Side-chain changes in a minibinder designed against a ribonuclease P protein

The target was the protein component of ribonuclease P from Gammaproteobacteria, possibly a single domain of it: MNYRFTRAQRLLTPADYSRTFDHPFRSSDRYFTVLAKAQAEKGQGRLGLAIAKKQLKKAHDRNLVKRIVRESFRLQQEKLTGFDIVVLVKGNVSLDNRQLLHQSLKQHWERIEKL

The starting design was a minibinder of 65 residues: MMTRRERRREVRNLLFQYEGLVEVHNEFVREARRKGEMTPATRRALRRFMEFIVRVRRHRLRVAQ

Modelled complex:
């Protein structure tokens, strides 16, 4: 297992993003909307992120949220084999309690695993 | 039945989500230019993605309003 999030795990193309949005499994809470689409040929899980600049105006904050999501995905990646996943960040994401963000993401990953 | 306040919040959240997708599109464009890979096929794929974003946004906003 690679000890860091690899480039292969974030290789969603424009077409992959569009396909992921076509009738996906959807899991949503106050921090994130997570979309999951089964891969045609099962392989390593892949992750895409979407964060509006207007929602998190500071680049540092956007980079921090990206790191949190990628780290959480990396730690659970065996559960996410066979899925393309897009995480949409919602307007009430709070960076004051990163543990809540990790807990939220873990619950989303578990819902995908049960598919 | 959503209240007017809840509907406004839902619309705002949808707009932020789709603005996030526009940022993803723009990063794909920047990456293709940086790598010198802005081929006609790549331009077509990026145009299709932007058209998809606009189409889904329009539909979701219509349903939410």
């Amino acid at each position: 297992m690679n000890y860091r999030f690899t480039r292969a795990q974030r290789l969603l193309t424009p077409a992959d993003y569009s396909r992921t949005f076509d009738h996906p499994f959807r899991s949503s809470d106050r921090y994130f909307t997570v979309l999951a689409k089964a891969q045609a040929e099962k392989g390593q899980g892949r992750l895409g992120l979407a964060i509006a600049k207007k929602q998190l105006k500071k680049a540092h904050d956007r980079n921090l949220v990206k790191r949190i999501v990628r780290e959480s995905f990396r730690l659970q990646q065996e559960k996410l084999t066979g899925f393309d996943i897009v995480v949409l960040v919602k307007g009430n994401v709070s960076l004051d309690n990163r543990q809540l963000l990790h807990q939220s993401l873990k619950q989303h990953w578990e819902r995908i695993e049960k598919l | 039945m959503m209240t007017r306040r809840e509907r406004r919040r839902e619309v705002r959240n949808l707009l932020f989500q789709y603005e996030g997708l526009v940022e993803v599109h723009n990063e794909f464009v920047r990456e293709a230019r940086r790598k010198g890979e802005m081929t006609p096929a790549t331009r077509r794929a990026l145009r299709r993605f932007m058209e998809f974003i606009v189409r889904v946004r329009r539909h979701r906003l219509r349903v939410a309003q």

The site on the target comprised helical residues (P14, Y17, S18, F21, K54), strand residues (R26, S28, T33, L35, A50, L88, V89) and loop residues (L12, T13, D22, I51, A52, K90). The binder's first helix ran across it, from F16 beside target Q55 to F28 against target L12, T13, P14 and Y17, while the second helix presented F49 and F52. All structures and binding effects described here were computed, not measured. Each mutant was made from, and compared with, the best design so far.

1. With F16Y, the predicted association with the target seemed to hold. On the binder's first helix, phenylalanine had packed against target Q55, and tyrosine also reached A52, K54 and G91. The broader contact brought no evident gain, and the starting design was retained.

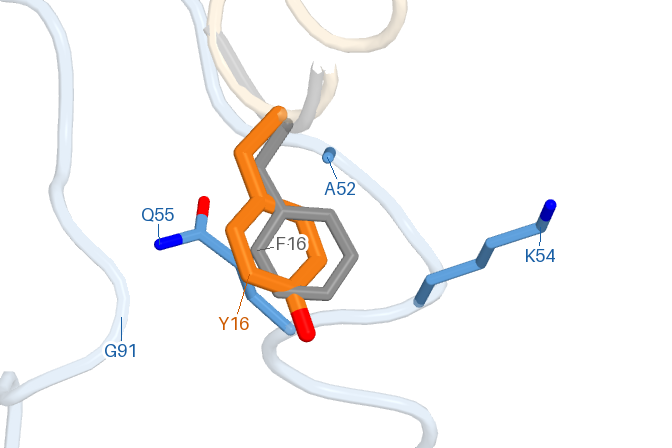
F16Y beside target A52, K54, Q55 and G91, with the old side chain in gray, the new one in orange and target residues in blue. The close-ups each come from a single predicted structure, whose polar contacts are dashed; the text follows the consensus of the predictions, so the two can differ.

2. F16L/A45R was predicted to be a better binder. L16 lay against target K54 instead of Q55, while R45, on the second helix, gave up alanine's faint contact with target P14 and found no lasting partner. These contacts did not explain the gain or assign it to either mutation. Both were carried forward.

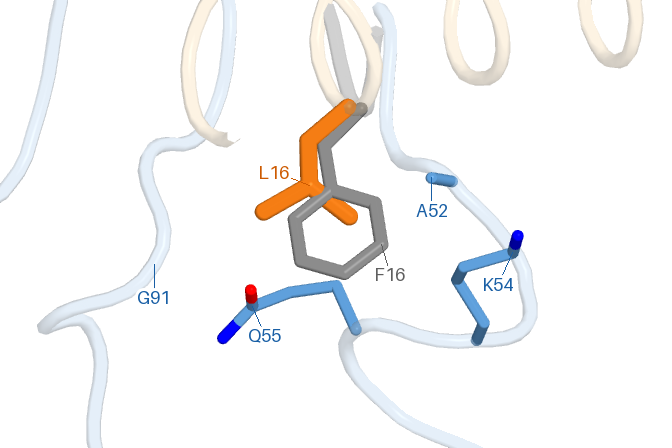
F16L with target A52, K54, Q55 and G91.

3. Next to the best design so far, L16A/L46V bound far worse in the model. A16 touched target Q55 instead of K54, V46 lost a marginal contact with target P14, and binder N13 lost its hydrogen bond to the backbone of target G91. Shortening either leucine may have loosened the fit, and neither mutation was kept.

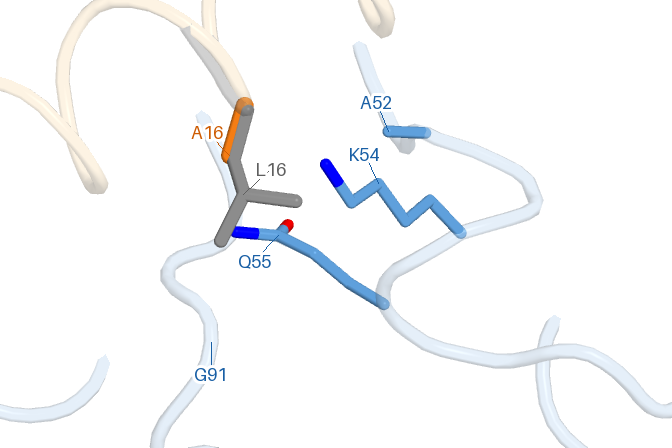
L16A with target A52, K54, Q55 and G91.

4. For L16M/G20A, predicted affinity stayed about level. M16 moved from target K54 to Q55, and the methyl group of A20 packed against target A50, I51 and A52, which glycine had only grazed. Binder R60 gained a hydrogen bond to the backbone of target F21, while N13 lost its bond to target G91. Gains and losses may have cancelled, and the pair was set aside.

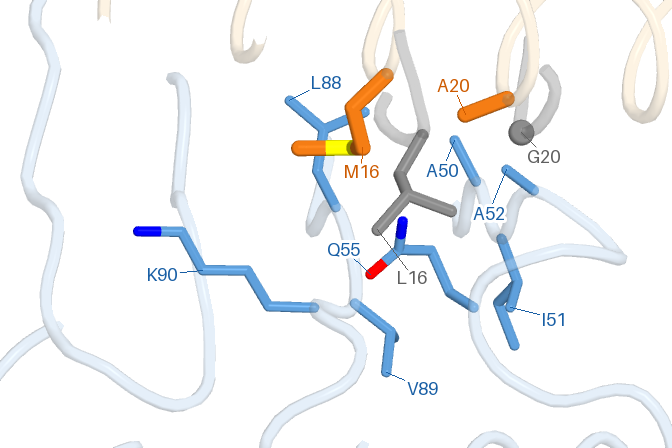
L16M/G20A with target A50, I51, A52, Q55 and L88.

5. With Q17E/F28L, the modelled association deteriorated sharply. Binder E17 stayed against target L88 and added a hydrogen bond to T33. Further along the first helix, L28 kept target P14 and Y17 but no longer reached T13. Losing the broad aromatic ring was a plausible cause, although the glutamate may have contributed. The mutant was discarded.

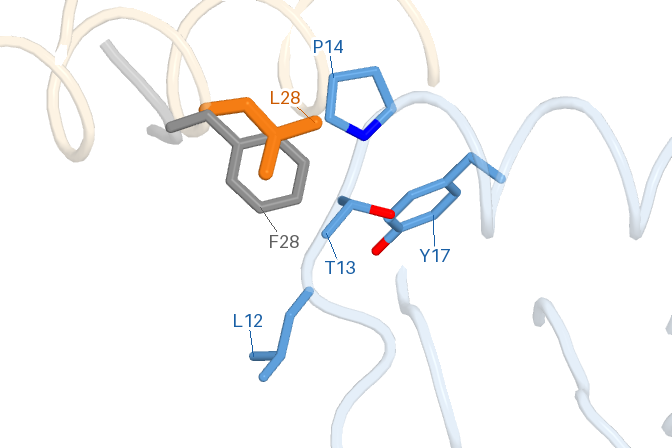
F28L with target L12, T13, P14 and Y17.

6. L46K/F49L was predicted to be a far worse binder, and it could not be placed on the target with confidence. Binder F49 had packed against target P14 and Y17, with L46 just brushing P14. Removing the ring and adding a charge nearby could each have disturbed this largely nonpolar contact. Both mutations were dropped.

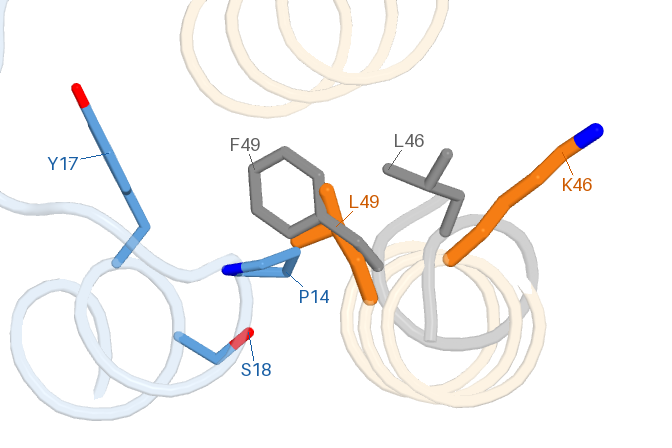
L46K/F49L with target P14, Y17 and S18.

7. Compared with the best design so far, N13L/V24I bound better in the model. Binder I24 kept valine's contacts with target Y17 and A50 and extended to F21. L13 gave up asparagine's hydrogen bond to target G91 and only skimmed R26, S28, T33 and K90. The whole binder shifted, bringing its L16 onto target L88 and breaking the salt bridge between its E23 and target K53. Fuller hydrophobic packing may have outweighed the lost polar contacts, though the mutations were not tested separately. Both were adopted.

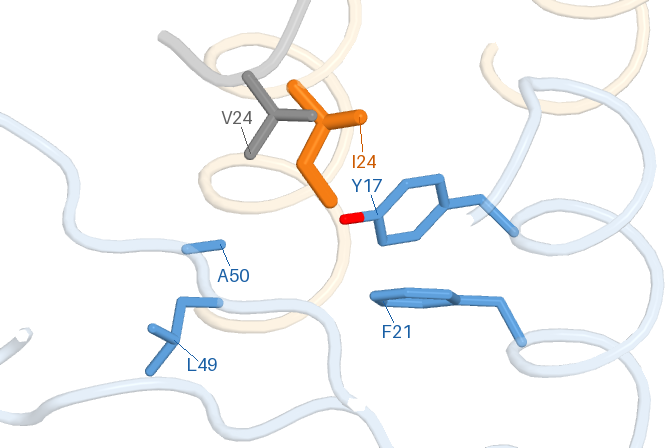
V24I with target Y17, F21, L49 and A50.

8. For F52L, predicted affinity fell. On the binder's second helix, phenylalanine had spanned target S18, F21 and D22, whereas leucine reached only S18. Because this mutation stood alone, it suggested that the ring covered the surface in a way the smaller side chain could not. F52 was retained.

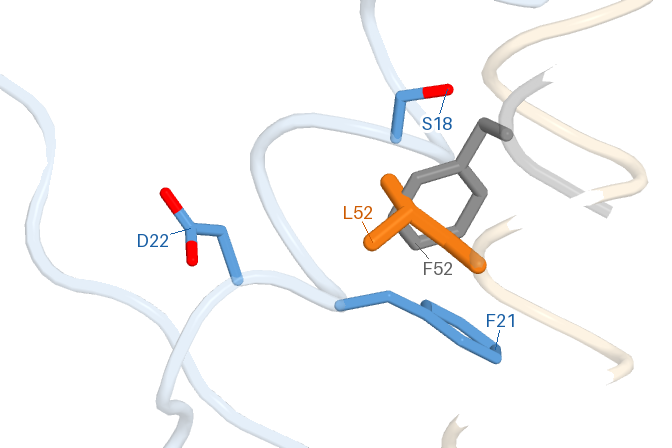
F52L with target S18, F21 and D22.

9. With L16F/Q17E, the computed association seemed to weaken. F16 added target T33 and V89 to leucine's contacts with Q55, L88 and K90. Binder E17 formed a salt bridge with target R26 and touched L35, but left F21. The richer contacts did not account for the decline, although burying part of a carboxylate beside leucines may have been costly. Neither mutation was kept.

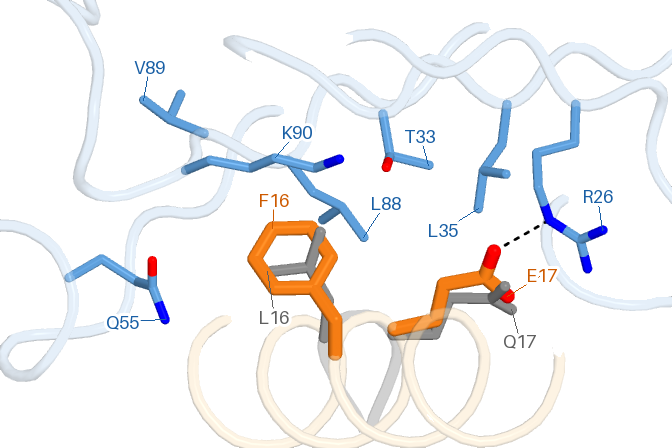
L16F/Q17E with target R26, T33, L35, Q55, L88, V89 and K90.

10. G20A alone was predicted to give a better binder. Glycine had scarcely met target A50 and L88, whereas alanine packed against L88, and binder F28 and F49 extended to target L12 and S18, respectively. The methyl group probably filled a small gap, and alanine also favors helices more than glycine does. The mutation had shown no net benefit alongside L16M, before the binder shifted, so its value may have depended on context. It was carried forward.

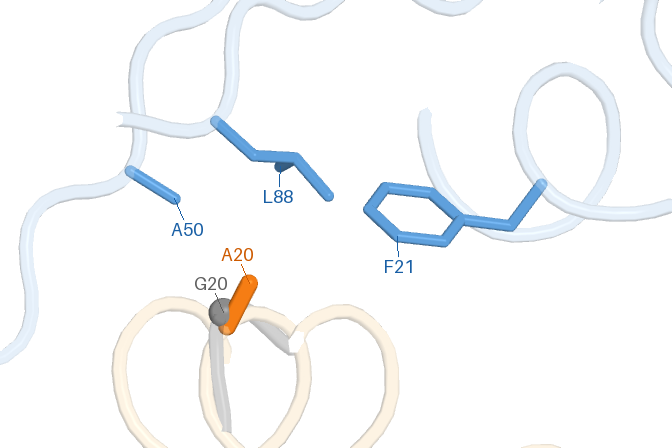
G20A with target F21, A50 and L88.

11. Next to the best design so far, F49S bound far worse in the model, and no reliable arrangement of the complex emerged. Phenylalanine had covered target P14, Y17 and S18, a surface that small, polar serine could hardly replace. This single mutation marked F49 as a likely anchor, and it was left in place.

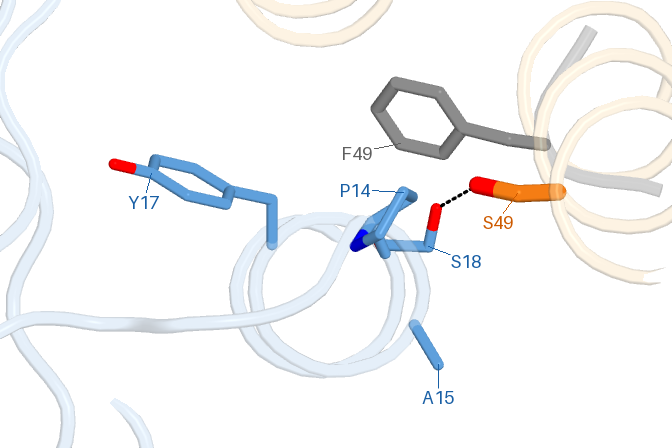
F49S with target P14, A15, Y17 and S18.

12. For E27Y/F28W, predicted affinity fell steeply. Y27 lost glutamate's slight contact with target K66. W28 held only target P14, where phenylalanine had also met L12, T13 and Y17, and binder A20 came away from target L88. Tryptophan may have been too bulky to seat here, although the effect of Y27 could not be separated. The pair was rejected.

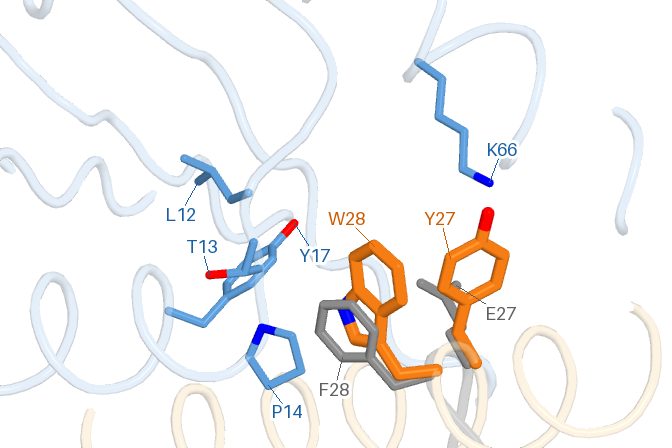
E27Y/F28W with target L12, T13, P14, Y17 and K66.

13. With F49K/F52Y, the modelled association deteriorated greatly. Neither new residue kept a stable contact, leaving the target helix from P14 to F21 without the binder's second-helix rings. On the first helix, L16 and A20 also lost packing. A charge at position 49 could have been enough to cause this, so the result said little about tyrosine at 52. Neither was adopted.

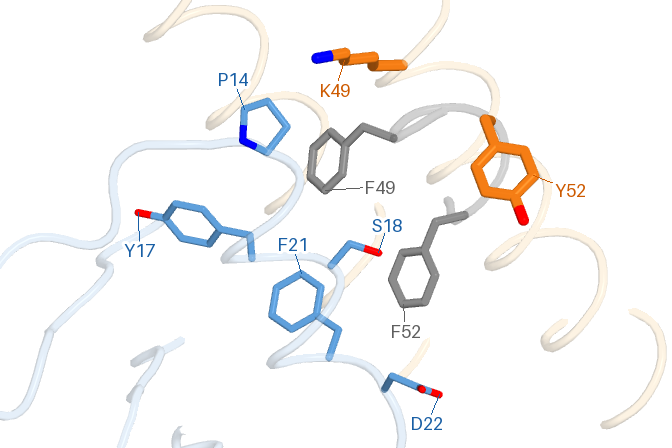
F49K/F52Y with target P14, Y17, S18, F21 and D22.

14. E23L was predicted to be a better binder. Since the earlier shift, this first-helix glutamate had lacked its salt bridge and lain only loosely beside target I51. Leucine packed against that residue, plausibly a better match for a nonpolar neighbor. Binder L13 also settled against target R26, and binder Q17 formed a hydrogen bond to it. The mutation was kept.

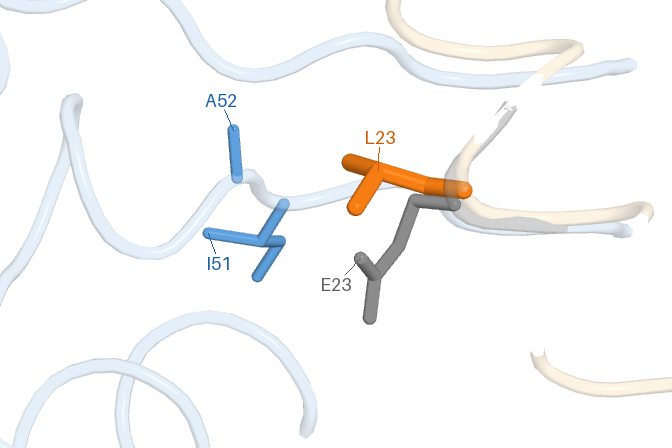
E23L with target I51 and A52.

15. Against the best design so far, L21I/F52L bound far worse in the model. Binder I21 still touched target F21, but L52 lost target D22, and binder Q17 lost its bond to target R26. A new salt bridge from binder R55 to target D22 did not compensate. F52L had already been unfavorable alone, and the branched isoleucine may have added to the cost. Both were discarded.

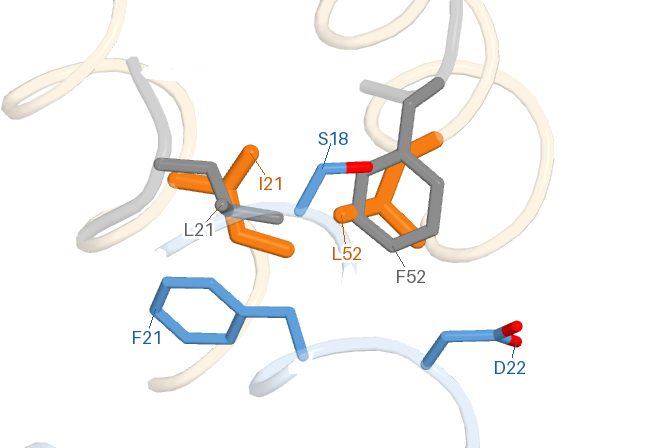
L21I/F52L with target S18, F21 and D22.

16. For Q17M, predicted affinity remained about the same. Methionine preserved glutamine's packing against target F21 and L35 but lacked the hydrogen bond to R26. That bond was apparently dispensable, or was offset by the more hydrophobic side chain. The binder kept Q17.

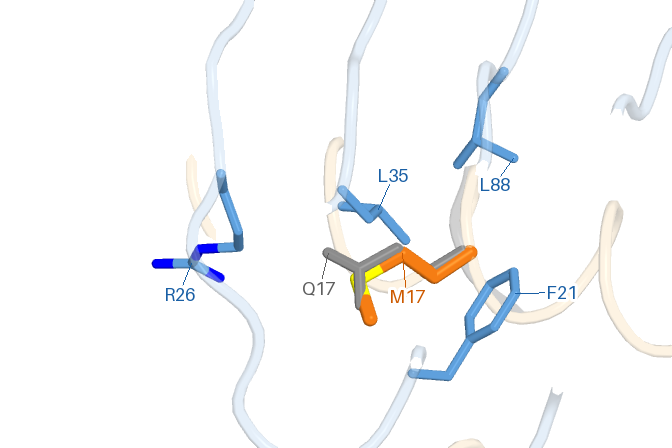
Q17M with target F21, R26, L35 and L88.

17. With F28V, the computed association weakened severely. Valine touched only target P14, giving up L12, T13 and Y17, and binder L16 and Q17 lost contacts with target K90 and R26, respectively. Together with the leucine and tryptophan mutants, this suggested that the patch suited the particular size and shape of phenylalanine. F28 was retained.

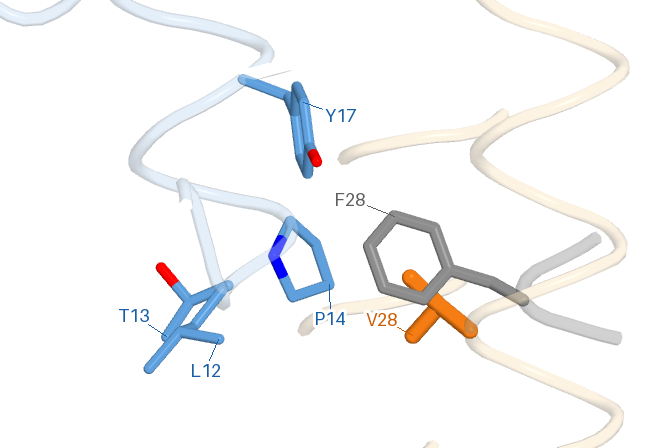
F28V with target L12, T13, P14 and Y17.

18. V56F was predicted to be a roughly neutral change. Valine, on the second helix, had made no consistent contact, and phenylalanine merely brushed target F21. Binder R60 reached target H23, but it and binder R9 also approached the similarly charged target R26. The ring seemed too peripheral to help and was not adopted.

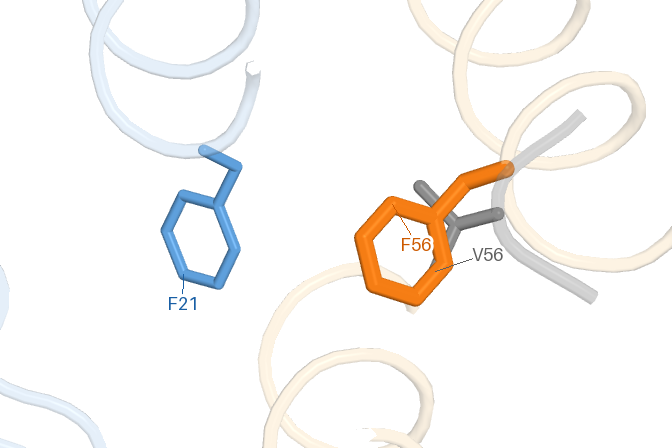
V56F with target F21.

19. Next to the best design so far, A20G/I24T bound far worse in the model, with no trustworthy placement on the target. Binder A20 had packed against target F21 and L88, and I24 against target Y17, F21 and A50. Removing a methyl group while introducing a smaller, polar residue probably undermined the hydrophobic center of the interface. The mutant was rejected.

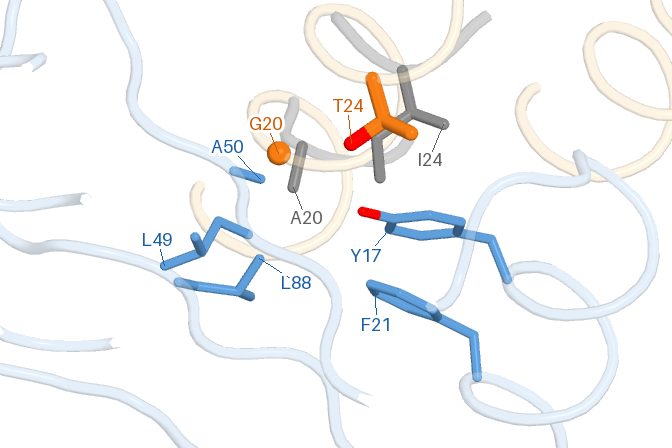
A20G/I24T with target Y17, F21, L49, A50 and L88.

The best design overall was mutant 14, which carried N13L/F16L/G20A/E23L/V24I/A45R. It had a confidently modelled interface and was predicted to bind far better than the starting design.

Its sequence was: MMTRRERRREVRLLLLQYEALVLIHNEFVREARRKGEMTPATRRRLRRFMEFIVRVRRHRLRVAQ

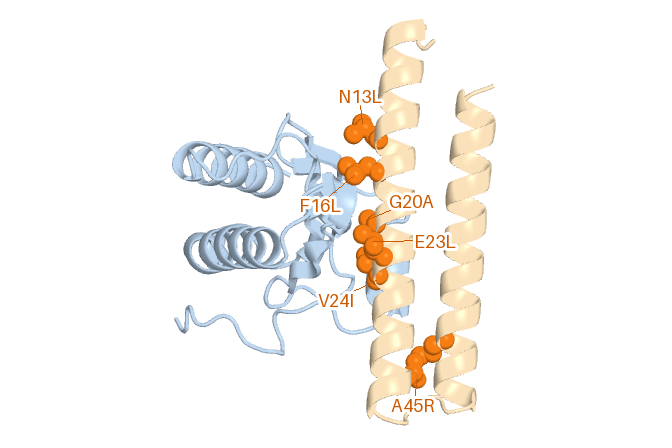
The final complex, with the target in pale blue, the binder in pale orange and side chains that differ from the start as orange spheres.

The predictions favored a binder that laid three phenylalanines along the target surface from L12 to D22: F28 over L12, T13, P14 and Y17, F49 over P14, Y17 and S18, and F52 over S18, F21 and D22. Beside these, they favored closely fitted aliphatic residues on the binder's first helix, namely alanine at 20 against target F21 and L88, leucine at 21 against target F21, leucine at 23 against target I51, and isoleucine at 24 against target Y17, F21 and A50. Leucines at binder positions 13 and 16 met target R26, L88 and K90, although neither was introduced alone, and position 17 accepted glutamine or methionine. Binder E10 and E19 formed salt bridges with target R26 and K54, but their contribution was untested.

The changes to avoid, according to the predictions, were smaller side chains at binder positions 28, 49 and 52, and polar ones at 49. With less certainty, because they came in pairs, the same applied to tryptophan at 28, alanine at 16, glutamate at 17 and threonine at 24. Added salt bridges did not rescue the mutants that gained them, and the modelled target responded best to well-fitted hydrophobic packing.